Biochemist: The target is a bacterial 8-oxo-dGTP diphosphatase, with this sequence: MSHSTSSLPNAGNCTARHLHVTCAIIERSGLVLAARRGPAMSMAGKWEFPGGKIEAGETATDCLRRELMEELTISARIGPALTPHTHHYSGILTVTLHPFLCTIEAGEPLAHEHDHLLWLPPAELAALDWAAADLPVLAEYLARR

The starting binder is an antibody Fv, with these variable domains: VH: EVQLEQSGAELMKPGASVKISCKATGYIYDTSGFEWIKQRPGHSLEWIGEINPQLGEIYYNEKVKGKVTFTADASSNTAYMQLSSLTSEDSAVYYCARLTEYYQYWGQGTTLTVSS VL: DIELTQSPATLSVTPGDSVSLSCRASQSIKIRLHWYQQKSHESPRLLIKYAFERLSGIPSRFSGSGSGTDFTLSINSVETEDFGVYFCQQTKEVPFTFGGGTKLDIK

This is the structural model for those sequences.
């Protein structure tokens, strides 16, 4: 993940960072995929909708398609967007999640960094221990159903 | 249809500065920032950087540190690249480009000639 | 900076031949490799993004494969409109470098 102009002395000073991250609500046969963050990831053990940081040169949908291939080895169709939701982790980090409904076009999810994958009915999703940034996305998804 | 229209060719003296524009027309919901790419005659493509006004992000190739400055006007959907302290090595065609999910749009290129 | 090495530098073929163009990265770039075509006096044209995703309007005779450090652009049954220079580009880390190109010439 590269999000820096290496010549700018931005790190460790009073400037907050704002990251833009995509995430996928992957639906299959009435179930939704949730992924648990592995031990090498930040917020290890928390559940999330898989995705990643939008990088230079990418559209949001290209970013998500790329992340799903890299993280889960699946080819996905990116469908309608949900509302972006912003979460403030600290005075120095803000994350805006850009969620999309997705379906799988090819492949079976195989986690490379996540340590567990679950397919759950929407009604059972709220029982998981979600990362804080993902909670508003989950709430919107459930409210739309 | 989306189009990227770049400002016209420039003939400049060494040491001068020049500002190249790239105006996007047409509506695109999901797009990349404005990519800037340099090509000297007979050479490969060189990525200069990106300005993404929607995400508030700017990226520069380290090799252009201090040479290039990006700005943008979101209301007119126009990106600008300023090159300063021009030398003959800055003579090239400069392209802007934007990616969408289905298509990549390129400006027509702006030829910069730096000659004493 | 990540270096991309393209080979061969020039490839001379007859229309109807099938060809493979190579791009090798100096370190892993996962699938973040893109293929461009440039004809004389034209802007570059993106053919394949993320190693294998063909853009809309790109003929099915073009395909990409590979991951990590070794990537291939394949053209099945080359047509006269395919002659030109092909570049690969990585977007794993800034600066997003391009390869030196492979010129596809008529034999």
């Amino acid at each position: 993940m590269s999000h820096s102009t290496s010549s700018l002395p931005n790190a460790g000073n009073c400037t907050a960072r704002h990251l833009h991250v995509t995430c996928a609500i992957i639906e299959r046969s009435g179930l939704v995929l949730a992924a648990r963050r592995g031990p090498a990831m930040s917020m290890a053990g928390k559940w999330e909708f898989p995705g990643g940081k939008i990088e230079a040169g990418e559209t949001a949908t290209d970013c998500l398609r790329r992340e799903l291939m890299e993280e889960l080895t699946i080819s996905a169709r990116i469908g309608p967007a949900l509302t972006p939701h912003t979460h403030h982790y600290s005075g120095i980090l803000t994350v805006t999640l850009h969620p999309f409904l997705c379906t799988i076009e090819a492949g079976e999810p195989l986690a490379h960094e996540h340590d567990h994958l679950l397919w759950l009915p929407p009604a059972e999703l709220a029982a998981l221990d979600w990362a804080a940034a993902d909670l508003p996305v989950l709430a919107e998804y459930l409210a739309r159903r | 249809e989306v189009q990227l229209e770049q400002s016209g060719a420039e003939l400049m003296k060494p040491g001068a500065s020049v500002k190249i524009s790239c105006k996007a027309t047409g509506y695109i919901y999901d797009t990349s920032g404005f990519e800037w790419i340099k090509q000297r005659p007979g050479h490969s493509l060189e990525w200069i950087g990106e300005i993404n006004p929607q995400l508030g992000e700017i990226y520069y190739n380290e090799k252009v540190k201090g040479k290039v400055t990006f700005t943008a006007d979101a209301s007119s959907n126009t990106a600008y690249m300023q090159l300063s302290s021009l030398t003959s090595e800055d003579s090239a065609v400069y392209y802007c480009a934007r990616l969408t999910e289905y298509y990549q749009y390129w400006g027509q290129g702006t030829t910069l000639t730096v000659s004493s | 900076d990540i270096e991309l090495t393209q080979s061969p530098a020039t490839l001379s073929v007859t229309p109807g031949d099938s060809v493979s163009l190579s791009c090798r990265a100096s370190q892993s770039i996962k699938i973040r490799l893109h293929w461009y075509q440039q004809k004389s006096h034209e802007s570059p044209r993106l053919l394949i993004k993320y190693a294998f995703e063909r853009l809309s309007g790109i003929p099915s005779r073009f395909s990409g494969s590979g991951s990590g450090t070794d990537f291939t652009l394949s053209i099945n049954s080359v047509e006269t409109e395919d002659f030109g220079v092909y570049f690969c580009q990585q977007t794993k880390e800034v600066p997003f470098t391009f390869g030196g190109g492979t010129k596809l010439d008529i034999k």

Where does it sit on the enzyme?

Structural biologist: The site centres on the target's loop from I54 to T59 and the helix that follows, which presents A60, T61, D62, R65, R66, M69 and E70. The target's strand residues H20, K53 and H98 lie alongside. Numbering is sequential along each chain and follows no antibody convention. All the structures and binding effects here are computed, and none is a measurement.

Biochemist: Step one pairs heavy-chain E50S with light-chain K92S. What do the original residues do?

Structural biologist: Heavy-chain E50, in CDR-H2, lies against target A56 and hydrogen-bonds to the backbone of target G57. Light-chain K92, in CDR-L3, only grazes target E55. The variant is predicted to bind much more weakly, and it cannot be placed reliably on the target. Serine may be too short to reach the loop backbone, although the two substitutions are not separated. The starting design remains the incumbent, meaning the best so far.

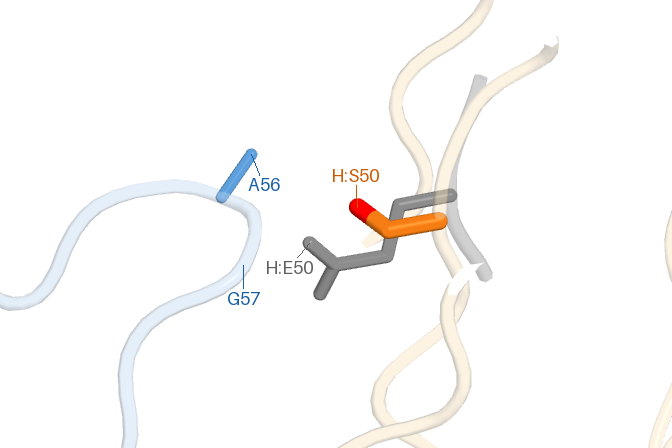
Heavy-chain E50S beside target A56 and G57, with the old side chain in gray, the new one in orange and target residues in blue. Each close-up shows one of several predicted models, with close polar atoms joined by dashes; the text counts only contacts that most of the models share.

Biochemist: What about light-chain F52M?

Structural biologist: Light-chain F52, in CDR-L2, rests on target M69 in the helix. The substitution is predicted to be tolerated, with no real gain, so the incumbent stays. The methionine makes no consistent contact with the target, which suggests that the phenylalanine's contact contributes little.

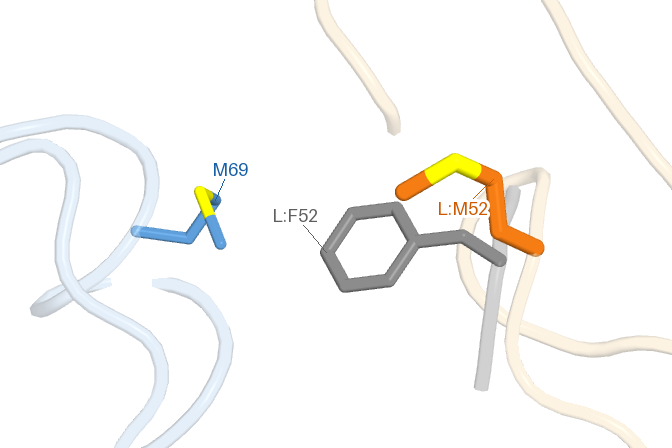
Light-chain F52M beside target M69.

Biochemist: Next come heavy-chain E50S and L55I together. How do they fare?

Structural biologist: Heavy-chain E50 holds the target loop at A56 and G57, while L55, in the same CDR, touches target H20. The pair is predicted to be severely damaging and is dropped. No dependable binding arrangement emerges. Both variants containing heavy-chain E50S do badly, which points toward the lost backbone hydrogen bond, but neither tests that substitution alone.

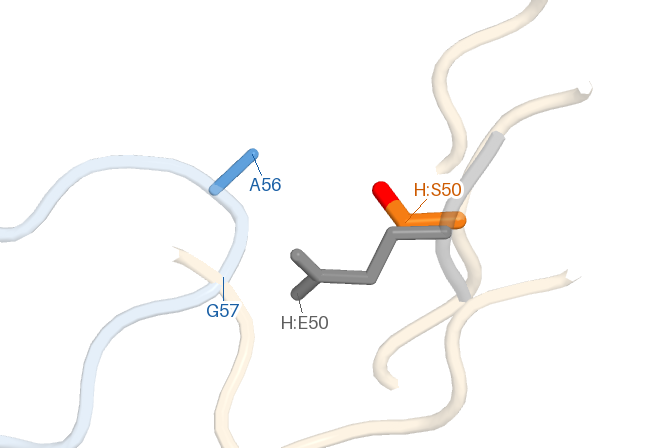
Heavy-chain E50S near target A56 and G57, with the variant laid onto the earlier design's pose.

Biochemist: And light-chain Y50F with E53R?

Structural biologist: Both are in CDR-L2. Light-chain Y50 hydrogen-bonds to target E58 and nestles against target E58, D62 and R66. Light-chain E53 forms a salt bridge with target R65, though it also sits near the like-charged target D62. The variant is predicted to bind more weakly, so neither change is kept, and its contacts are uncertain. Phenylalanine lacks the hydrogen-bonding hydroxyl, and arginine would put a positive charge beside target R65. Either could explain the loss.

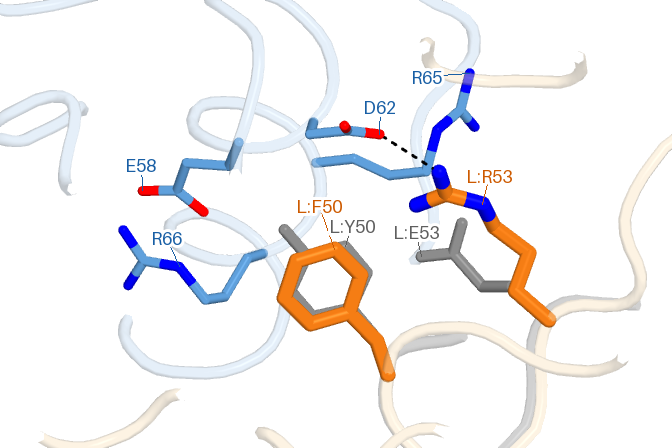
Light-chain Y50F and E53R with target E58, D62, R65 and R66.

Biochemist: Step five combines light-chain F52D and K92N. What happens?

Structural biologist: The phenylalanine contacts target M69, and the lysine lies at the fringe of target E55. This design is predicted to bind far more weakly and is set aside. There is no trustworthy model of its complex, and those modest original contacts do not explain so large an effect. One possibility is charge: adding an acid and removing a base may be unfavorable near the target's E55, E58, D62 and E70.

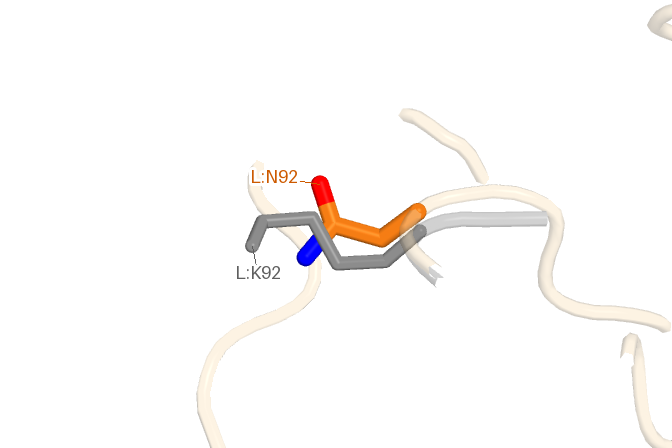
Light-chain K92N laid onto the earlier design's pose, with no target residue close enough to be drawn.

Biochemist: What does heavy-chain L55H do?

Structural biologist: It replaces the leucine that meets target H20 on a strand. Predicted binding is essentially unchanged, and the incumbent stands. The histidine touches the same target residue, so it seems to do the leucine's job without adding anything.

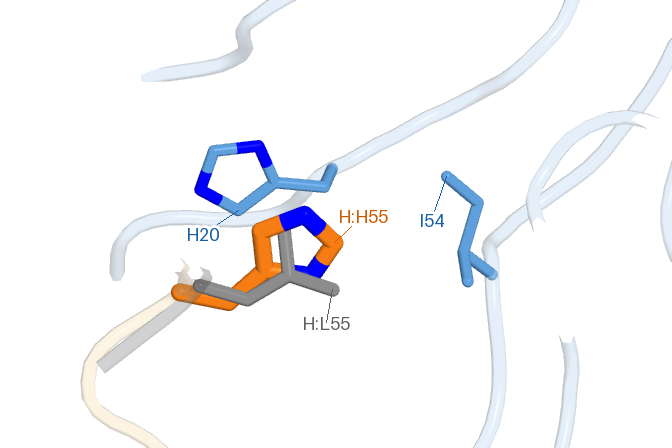
Heavy-chain L55H with target H20 and I54.

Biochemist: And heavy-chain L55Y, at the same position?

Structural biologist: Again the starting point is leucine against target H20. This variant is predicted to bind more tightly and becomes the incumbent. Tyrosine keeps that contact and also reaches target I54. Its larger side chain probably bridges the strand and the start of the loop, covering nonpolar surface that leucine and histidine do not.

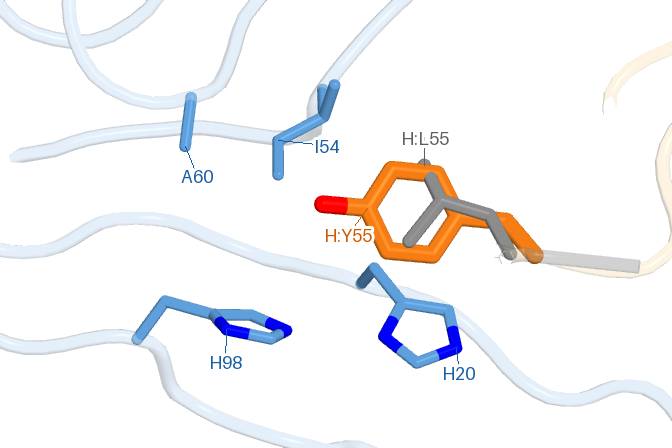
Heavy-chain L55Y with target H20, I54, A60 and H98.

Biochemist: On that background, step eight makes light-chain F52W and T91K. What follows?

Structural biologist: Light-chain F52 sits on target M69, whereas light-chain T91, in CDR-L3, has no persistent contact with the target. The pair is predicted to be advantageous, and both are carried forward. Tryptophan stays on target M69, and the lysine hydrogen-bonds to the backbone of target G57. Meanwhile, heavy-chain E35 loses its own hydrogen bond to that residue's backbone. Lysine's reach may help, as may tryptophan's broader ring, but the credit cannot be divided.

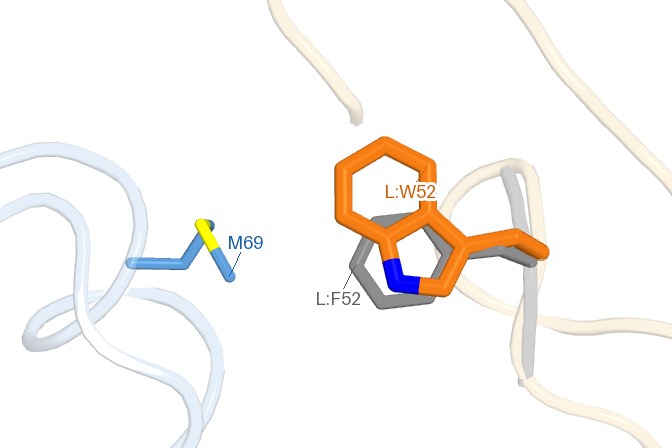
Light-chain F52W beside target M69.

Biochemist: How about heavy-chain T31D?

Structural biologist: This CDR-H1 threonine just brushes target E58 and T59. Aspartate is predicted to be tolerated but about neutral, so it is not adopted. It settles against target T59 and hydrogen-bonds to the backbone of target A60. Heavy-chain E101 also gains a hydrogen bond to target T61 and packing against target R65. The extra contacts bring no evident benefit, perhaps because stripping water from a carboxylate offsets them.

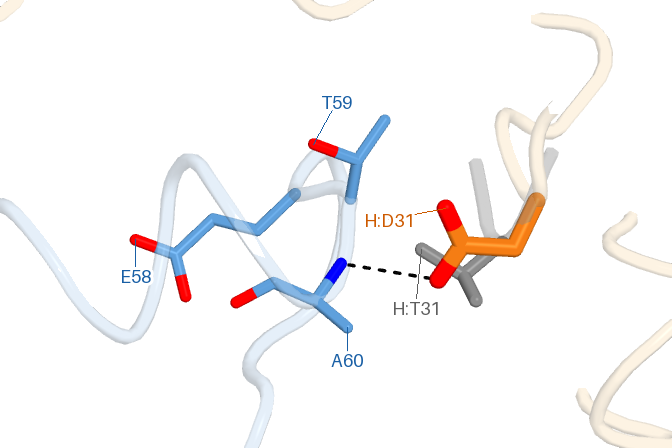
Heavy-chain T31D with target E58, T59 and A60.

Biochemist: Step ten is heavy-chain L99I with light-chain F96Q. Where are those?

Structural biologist: Heavy-chain L99, in CDR-H3, makes only glancing contact with target G57, T59 and D62 in the incumbent. Light-chain F96, in CDR-L3, presses on target A56. Together the substitutions are predicted to be very damaging, and they are discarded. The antibody's position becomes uncertain. Polar glutamine is plausibly a poor replacement for a ring against alanine's methyl group, although isoleucine's different branching could also disturb CDR-H3.

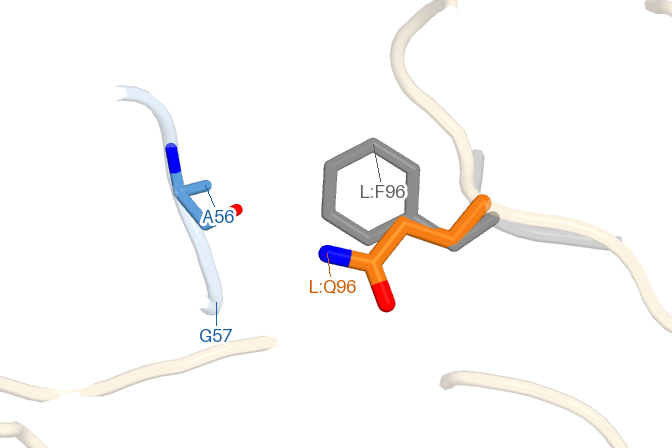
Light-chain F96Q near target A56 and G57, with the variant superimposed on the earlier design's pose.

Biochemist: What is the effect of light-chain Y50N alone?

Structural biologist: That tyrosine hydrogen-bonds to target E58 and lies against target E58, D62 and R66. With asparagine, the design is predicted to bind much more weakly, so tyrosine stays. No clear binding mode is available to inspect. Asparagine can form hydrogen bonds, but it is probably too short to fill the ring's space or reach the same partner.

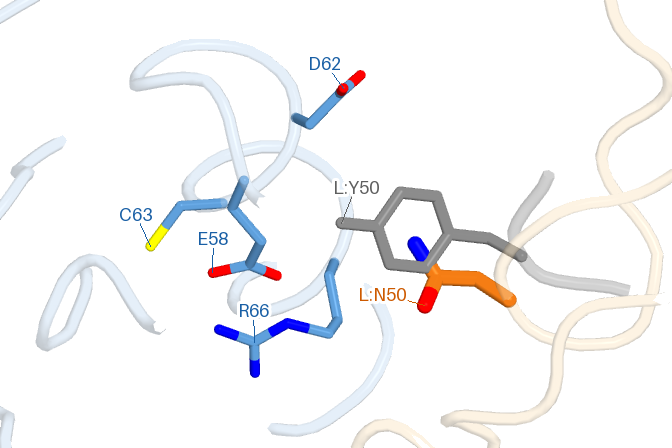
Light-chain Y50N with target E58, D62, C63 and R66.

Biochemist: And light-chain Y50R?

Structural biologist: It replaces the same tyrosine, between the two target acids and target R66. It is also predicted to be severely damaging, leaving the incumbent in place, and its complex is poorly defined. Arginine might pair with the acids, but it would also face target R66. Alongside the asparagine result, this suggests that the spot favors a neutral aromatic ring, and that length or polarity alone is not enough.

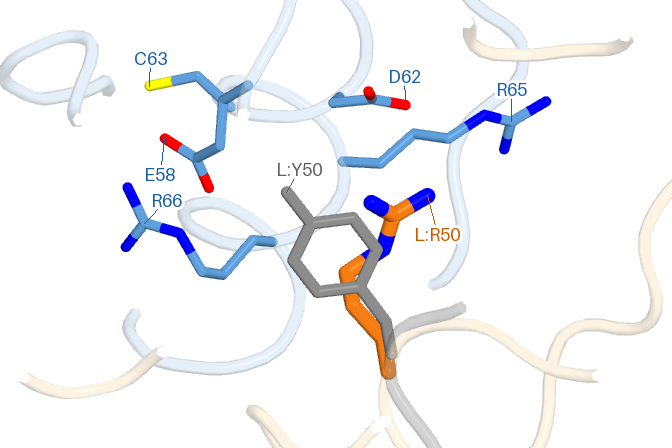
Light-chain Y50R with target E58, D62, C63, R65 and R66.

Biochemist: What happens with light-chain R32V?

Structural biologist: This CDR-L1 arginine forms a salt bridge with target E70 and lies along target R66, despite their like charges. The valine variant is predicted to bind far more weakly and is not kept. Its contacts cannot be assigned with confidence. Losing the salt bridge and the long side chain's packing probably outweighs any relief from repulsion.

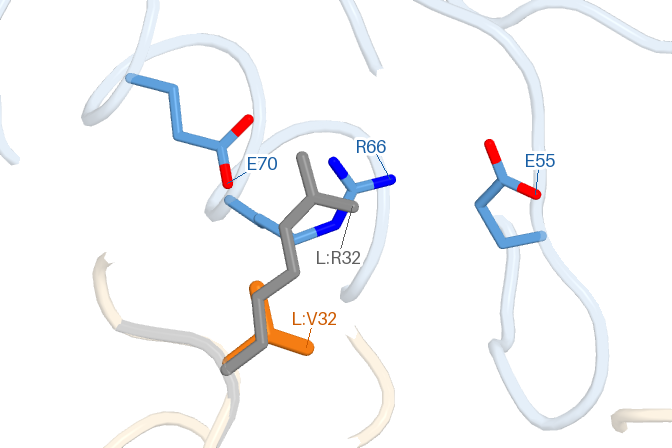
Light-chain R32V with target E55, R66 and E70.

Biochemist: Step fourteen brings heavy-chain G56D and E57R. What do they change?

Structural biologist: Both are in CDR-H2, where the glycine has no lasting target contact and the glutamate only skims target H18. The variant is predicted to bind more tightly and becomes the incumbent. The arginine hydrogen-bonds to the backbone of target I54 and E55, and heavy-chain E35 now packs against target G57. The aspartate finds no regular partner. Arginine is a long hydrogen-bond donor, well suited to backbone carbonyls on an acidic loop, so it offers a plausible explanation. However, replacing glycine could also reshape the CDR, and neither effect is isolated.

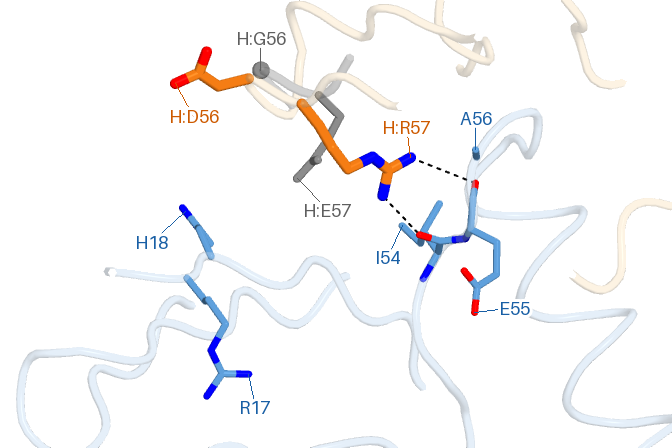
Heavy-chain G56D and E57R with target R17, H18, I54, E55 and A56.

Biochemist: Which design is best overall?

Structural biologist: The one carrying heavy-chain L55Y, G56D and E57R with light-chain F52W and T91K. It is predicted to bind much more tightly than the start, and its interface is modelled with confidence. Its sequence is: VH: EVQLEQSGAELMKPGASVKISCKATGYIYDTSGFEWIKQRPGHSLEWIGEINPQYDRIYYNEKVKGKVTFTADASSNTAYMQLSSLTSEDSAVYYCARLTEYYQYWGQGTTLTVSS VL: DIELTQSPATLSVTPGDSVSLSCRASQSIKIRLHWYQQKSHESPRLLIKYAWERLSGIPSRFSGSGSGTDFTLSINSVETEDFGVYFCQQKKEVPFTFGGGTKLDIK

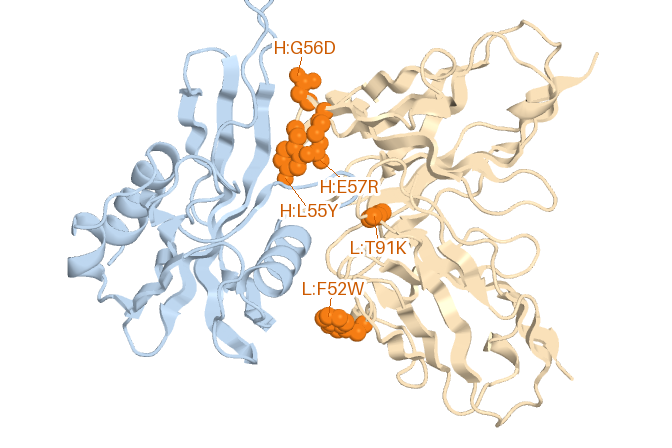
The whole final complex, with the target in pale blue, the binder in pale orange and the side chains that differ from the start as orange spheres.

Biochemist: So what does this target want from a binder?

Structural biologist: At the target's loop, the predictions favor long polar side chains that reach the backbone: heavy-chain E50 and light-chain K91 at target G57, and heavy-chain R57 at target I54 and E55. Light-chain F96 supplies a ring against target A56. The evidence for all four comes from paired substitutions. The one gain traced to a single substitution is heavy-chain Y55, an aromatic large enough to span target H20 and I54.

Along the helix, the predictions favor light-chain Y50 among target E58, D62 and R66, and light-chain R32 paired with target E70. Less certainly, they favor keeping light-chain E53 opposite target R65. Light-chain position 52, by target M69, appears to accept several bulky nonpolar residues.

They argue against replacing light-chain Y50 with a small polar or positively charged residue, or light-chain R32 with a short nonpolar one. Shortening heavy-chain E50, making light-chain F96 polar and shifting light-chain positions 52 and 92 toward negative charge all look risky, though each appears only in combination.